An arginine stands out at this site: it sits on a helix lined with leucines, a positive charge at the edge of a largely oily surface. The target is the large ribosomal subunit protein uL10 from Parvibaculum lavamentivorans, part of the base of the ribosomal stalk. Everything below, structures and outcomes alike, is computed by a structure prediction model, not measured, and may not reflect real binding.

Target: MDRAEKSELVTHLNGVFANAGVVVVAHYSGLTVNQMSDLRSRMAKAGASFKVTKNRLAKLALDGTPMTEIGDLFAGPTAIAYSQDPVAAPKVAIEFAKENQKLVILGGAMGQTVLDAKAVKQLADLPSLDELRAKIVGMIQTPATRIAGVLQAPGGQLARVLNAYATKSEAA

Starting design: DELPQTLLGLIILFAHEFNRTSSPRERRRLLEAAEKTFRMLVENAEDPDMIEFGRRVVRNMRRRFERSQ

The arginine is Arg133 of the target. Glu17, on the first helix of the 69-residue binder, forms a salt bridge with it. Around that pair, the same helix lays Leu8, Leu10, Ile12 and Leu13 over the target's Leu126, Leu132, Leu162, Met110, Leu123 and Leu129. The third helix adds Phe53, which covers Leu115, Ala119, Gln122 and Leu123. This is the first parent sequence, and each design below edits the parent of the moment.

The first design carries p.Asp1Ser, p.Gln5Lys, p.His16Tyr and p.Lys36Glu. Asp1 touches nothing steadily, Gln5 grazes the target's Asp125, Leu126 and Pro127, His16 rests on Pro86 and Leu129, and Lys36 brushes Gly156. The result is less likely to bind, by the model, so the parent stays. The contacts don't explain why: Lys5 gains a salt bridge with Asp125, Glu36 gains one with Arg160, and Tyr16 keeps both of histidine's neighbors. The binder does settle in a shifted pose.

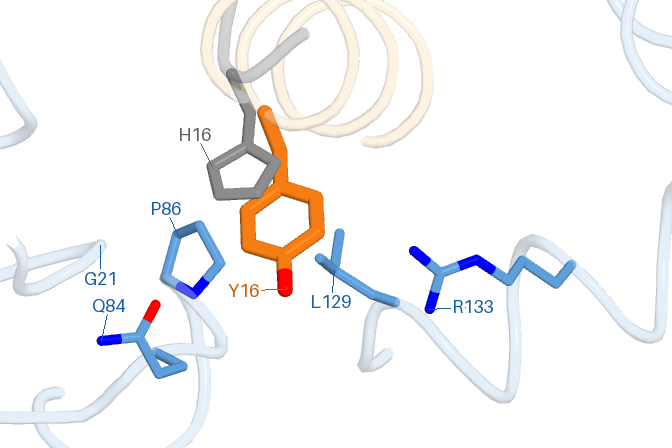
p.His16Tyr beside the target's Gly21, Gln84, Pro86, Leu129 and Arg133, with the old side chain in gray, the new one in orange and the target's residues in blue. These views use one predicted model apiece and draw its polar contacts as dashes; the discussion ignores those that don't recur across predictions.

Next comes a single edit on the second helix, p.Glu26Ala. Glu26 has no steady contact with the target. By the model, the design is about as likely to bind as the parent sequence, which stays. Ala26 touches nothing either, so there is probably little here to lose, though the pose shifts somewhat.

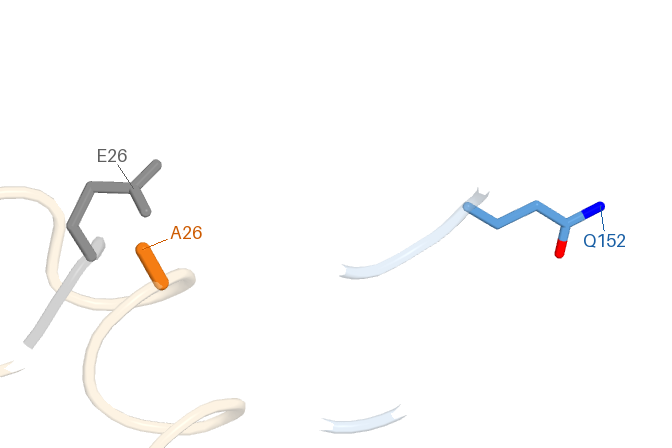
p.Glu26Ala near the target's Gln152.

The same position then takes the opposite charge, p.Glu26Arg, again in place of a glutamate without a partner. The model sees no real difference in binding, and the parent stays. Arg26 finds no steady partner. Elsewhere, the binder's Leu13 gains contact with Arg133 while its Arg64 loses a hydrogen bond to Gln112, changes that may simply offset each other.

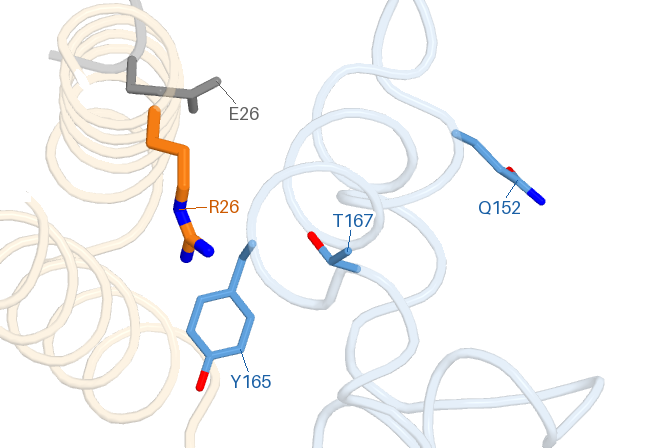
p.Glu26Arg near the target's Gln152, Tyr165 and Thr167.

Four edits follow together: p.Thr6Phe, p.Glu26Ala, p.Ala33Leu and p.Asn60Asp. Thr6, on the first helix, only skims the target's Leu132, Lys135 and Leu162; Ala33 grazes Leu151; Asn60, on the third helix, hydrogen-bonds to Thr113. This design is more likely to bind, by the model, and becomes the new parent sequence. Phe6 now lies firmly against Leu132, Lys135 and Tyr165, Asp60 keeps the bond to Thr113, and Leu33 touches nothing steadily. The larger, oilier Phe6 is a plausible contributor, but the edits aren't separated.

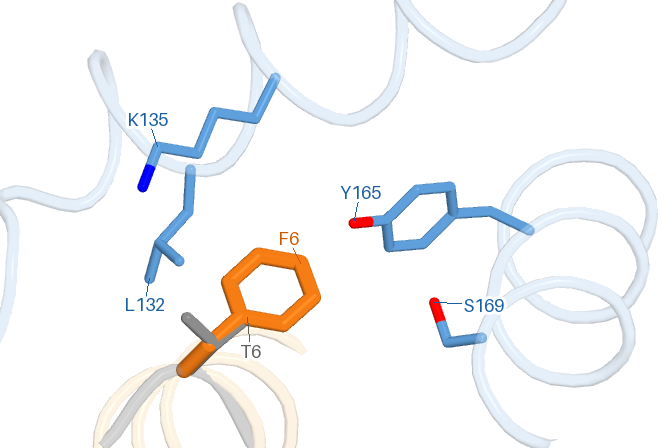
p.Thr6Phe with the target's Leu132, Lys135, Tyr165 and Ser169, the old binder laid onto the new pose.

Now p.Phe14Met, p.Arg20Lys, p.Asp47Glu and p.Arg64Ala. In this parent Phe14 has no steady contact, Arg20 sits close to the like-charged Arg133, Asp47 hydrogen-bonds to Gln122, and Arg64 lies against Gln112. The design comes out level with its parent, by the model, and isn't carried forward. Met14 reaches Leu162, but Glu47 loses the bond to Gln122, Lys20 touches nothing and Ala64 only grazes Gln112. Gains and losses may cancel.

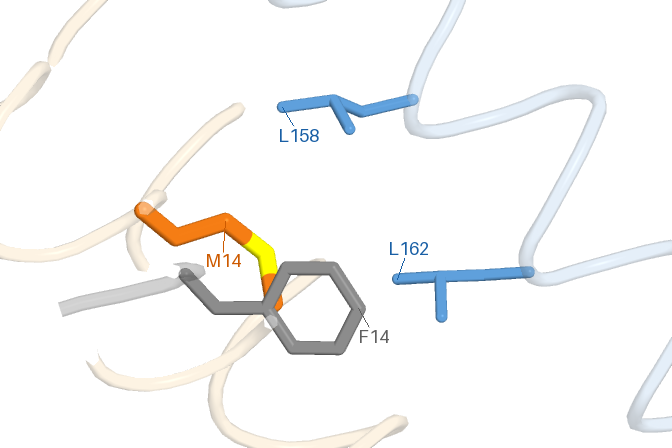
p.Phe14Met with the target's Leu158 and Leu162.

The next design combines p.Ile12Ser, p.Phe14Leu, p.Arg29Tyr and p.Leu30Phe. Ile12 is the busy one, covering the target's Pro86, Met110, Leu123 and Leu126; the other three have no steady contact. By the model, this version is much less likely to bind, and the parent stands. Ser12 keeps only Met110, while Tyr29 merely grazes residues from Pro154 to Leu158. A small polar serine probably covers this oily patch poorly, though the other edits may contribute.

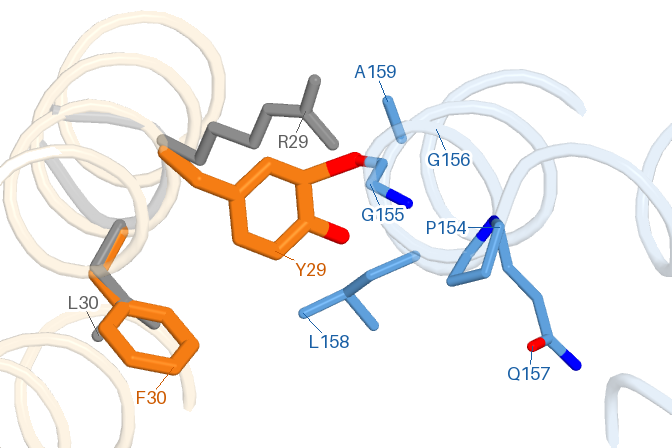
p.Arg29Tyr and p.Leu30Phe with the target's Pro154 through Ala159, the old binder laid onto the new pose.

Back to the arginine, with one edit: p.Glu17Asp. Glu17 holds a salt bridge with Arg133, and aspartate carries the same charge on a shorter side chain. The model makes this design more likely to bind, and it becomes the parent sequence. Asp17 keeps the salt bridge and adds a hydrogen bond to the target's Tyr165. Phe6 trades Tyr165 for Met139 and Leu158. With only one edit made, the gain belongs to it, probably through the extra polar contact and the small shift in pose.

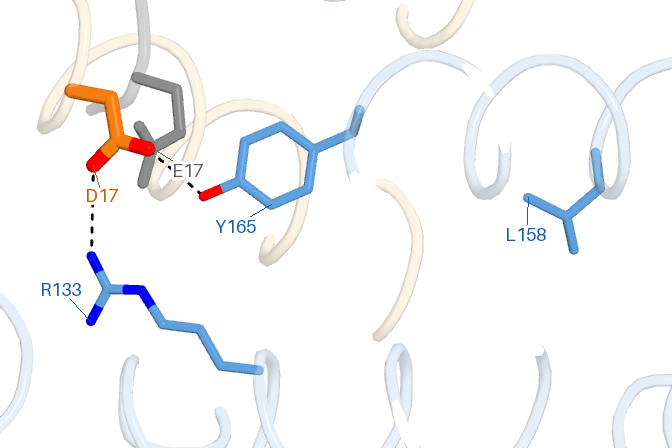
p.Glu17Asp with the target's Arg133, Leu158 and Tyr165.

Another set of four: p.Leu8Ile, p.Phe14Val, p.Asn44Met and p.Arg64Leu. Leu8 rests on the target's Leu126, Phe14 now touches Val161 and Tyr165, Asn44 grazes Pro154, and Arg64 grazes Gln112. The outcome is a design much less likely to bind, by the model, and it is set aside. Ile8 only skims Leu126, and Val14 and Met44 touch nothing steadily, although Leu64 does settle on Gln112. Valine is probably too small to replace phenylalanine's contacts; Leu10 also loses Ile136 and Leu162.

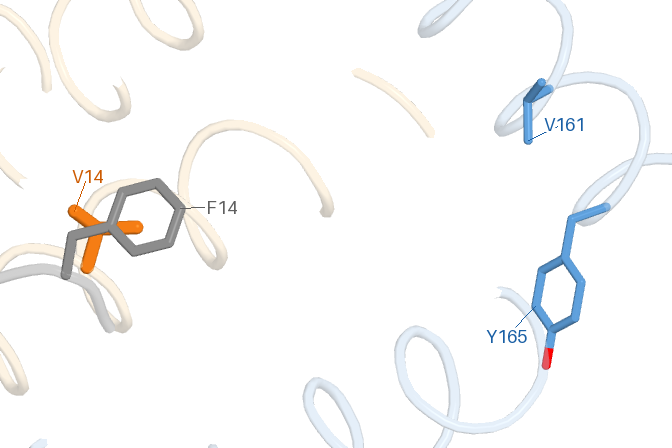
p.Phe14Val with the target's Val161 and Tyr165.

Then p.Ile12Met, p.Phe14Tyr, p.Arg29Glu and p.Phe53Thr. Ile12 covers Pro86, Met110 and Leu123; Phe14 touches Val161 and Tyr165; Arg29 lies against the like-charged Lys168; Phe53 covers Leu115, Ala119, Gln122 and Leu123. Binding becomes much less likely, by the model, and the parent is kept. Thr53 holds only Ala119, Met12 gives up Pro86 and Leu123 for Leu126, and Glu29 makes no steady contact with Lys168. The loss of oily surface at position 53 is a likely factor among several.

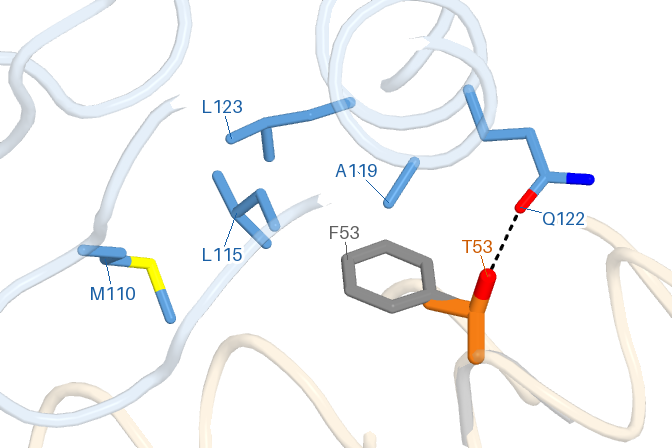
p.Phe53Thr with the target's Met110, Leu115, Ala119, Gln122 and Leu123.

Position 53 changes again alongside three others: p.Leu3Lys, p.Gln5Leu, p.Phe53Pro and p.Arg56Glu. Leu3 touches Ala153, Gln5 grazes Asp125 and Leu126, Phe53 makes its usual four contacts, and Arg56 lies on Thr113. Again the model finds the design much less likely to bind, and the parent stays. Lys3 gains hydrogen bonds to Ser169 and the backbone of Ala166, and Leu5 rests on Leu126, yet Pro53 touches nothing and Glu56 only grazes Thr113. Proline, which suits helices poorly, may be a large part of the cost.

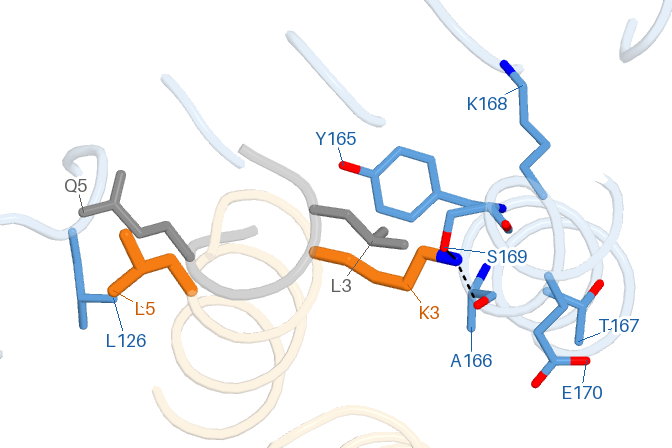
p.Leu3Lys and p.Gln5Leu with the target's Leu126 and Tyr165 through Glu170.

The following design makes p.Gln5Lys, p.Ala15Phe, p.Phe53Leu and p.Arg64Ser. Gln5 and Arg64 have only grazing contacts, Ala15 has none, and Phe53 still covers its four residues. This one is more likely to bind, by the model, and is the new parent sequence. Phe15 reaches Met110 and Gln112, Lys5 rests on Leu126, and Leu53 keeps Ala119 and Leu123 but drops Leu115 and Gln122. The added aromatic surface of Phe15 may help, but no single edit can claim the gain.

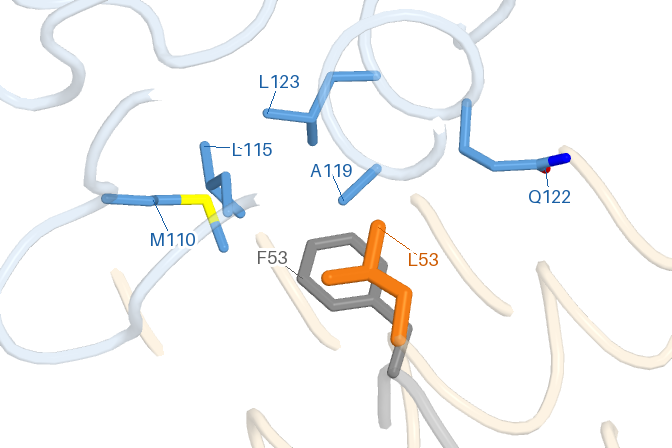
p.Phe53Leu with the target's Met110, Leu115, Ala119, Gln122 and Leu123.

A single edit tests bulk in the middle of the first helix: p.Leu10Trp. Leu10 lies against the target's Ile136 and Leu162. The tryptophan version is about as likely to bind, by the model, so the parent remains. Trp10 touches Leu132, Lys135, Ile136 and Met139 and hydrogen-bonds to the backbone of Leu132. Meanwhile Arg20 loses its bond to Gln84, and Phe15 loses Gln112, which may balance the gain.

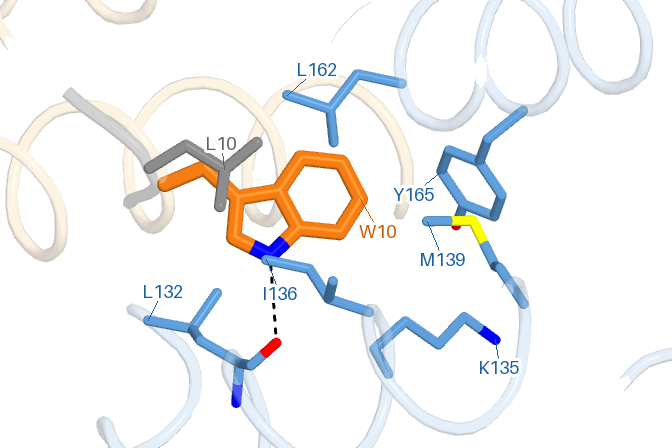
p.Leu10Trp with the target's Leu132, Lys135, Ile136, Met139, Leu162 and Tyr165.

Alone this time, p.Leu53Ile swaps one oily side chain for another of equal size. Leu53 touches Ala119 and Leu123. The model rates the two versions as equally likely to bind, and the parent stays. Ile53 keeps Ala119 and exchanges Leu123 for Gln122, a modest change that fits their similar chemistry.

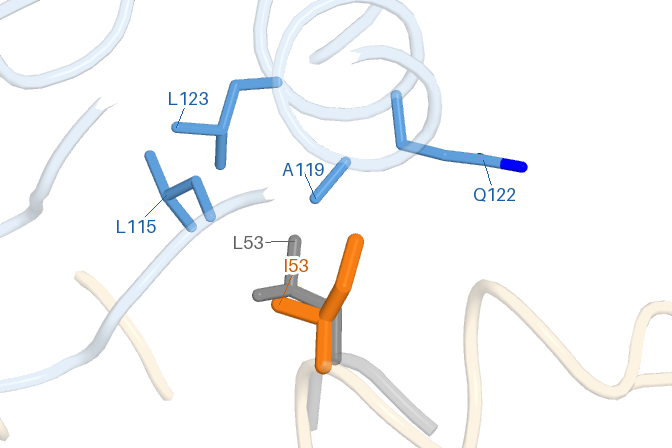
p.Leu53Ile with the target's Leu115, Ala119, Gln122 and Leu123.

Four first-helix positions change at once: p.Phe6Leu, p.Leu8Tyr, p.Ile12Leu and p.His16Phe. Phe6 covers Leu132, Lys135 and Met139; Leu8 sits on Leu126; Ile12 covers Pro86, Met110 and Leu123; His16 rests on Leu129. By the model, the design is much less likely to bind, and it is dropped. Leu6 only grazes the target and Leu12 keeps just Met110, though Tyr8 and Phe16 each gain a neighbor. Losing phenylalanine's broad surface at position 6 may matter, but the edits can't be told apart.

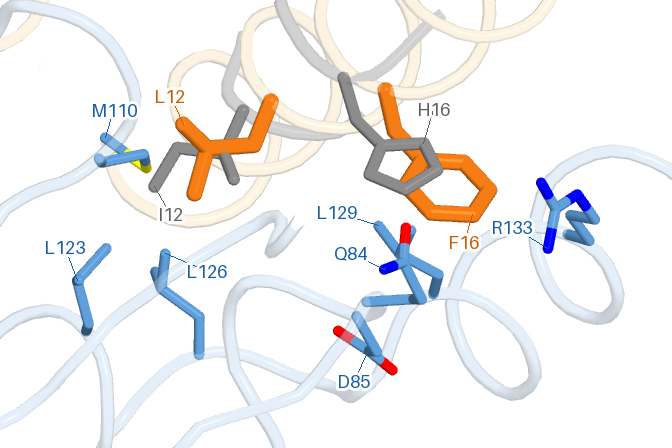
p.Ile12Leu and p.His16Phe with the target's Gln84, Asp85, Met110, Leu123, Leu126, Leu129 and Arg133.

The next set is p.Phe15Ala, p.Arg20Asn, p.Arg29Met and p.Lys36Glu. Phe15 touches Met110 and Gln112, Arg20 hydrogen-bonds to Gln84 and the backbone of Asn19 on the target, and Arg29 and Lys36 have no steady contact. The model calls it even with the parent sequence, which stays. Ala15 and Asn20 lose their contacts, while Met29 reaches Lys168 and Glu36 forms a salt bridge with Arg160. That new charge pair may offset part of the loss.

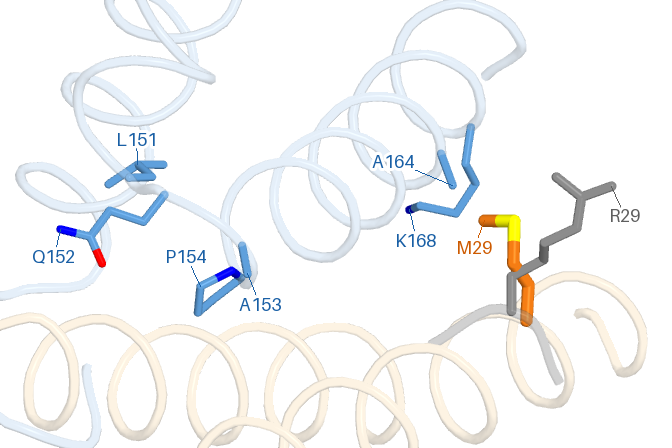
p.Arg29Met with the target's Leu151, Gln152, Ala153, Pro154, Ala164 and Lys168.

The best design is therefore the one that introduced Phe15 and Leu53, on top of Phe6, Ala26, Leu33, Asp60 and Asp17. It is much more likely to bind than the starting design, by the model.

Final design: DELPKFLLGLIILFFHDFNRTSSPRARRRLLELAEKTFRMLVENAEDPDMIELGRRVVRDMRRSFERSQ

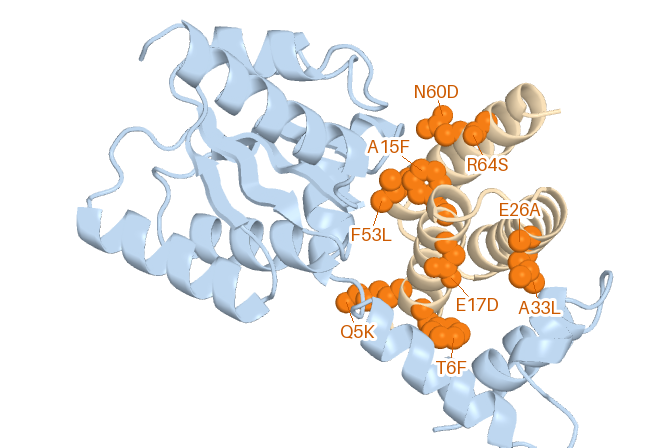
The whole final complex, with the target in pale blue, the binder in pale orange and the side chains that differ from the start as orange spheres.

What does this target want from a binder? The predictions favor an oily first helix with one well-placed acid. Position 17 gives the clearest lesson: aspartate, tested alone, beats glutamate opposite the target's Arg133. At position 12, isoleucine covers Pro86, Met110 and Leu123, and every set replacing it with serine, methionine or leucine does much worse. Position 6 seems to favor phenylalanine over threonine or leucine, and position 8 leucine over isoleucine or tyrosine, but those edits always came in company.

Position 10 accepts leucine or tryptophan. Position 53 wants an oily side chain, with leucine and isoleucine equivalent; threonine and proline appear only in sets that fare much worse. Phe15 is less certain, since it arrives in a better set yet leaves in one that costs nothing overall. Position 26 tolerates alanine or arginine. The main things to avoid are small or polar residues over the Met110 and Leu123 patch, and proline in the third helix where it faces Ala119. A new contact at the rim, even a salt bridge, is no guarantee of a better prediction.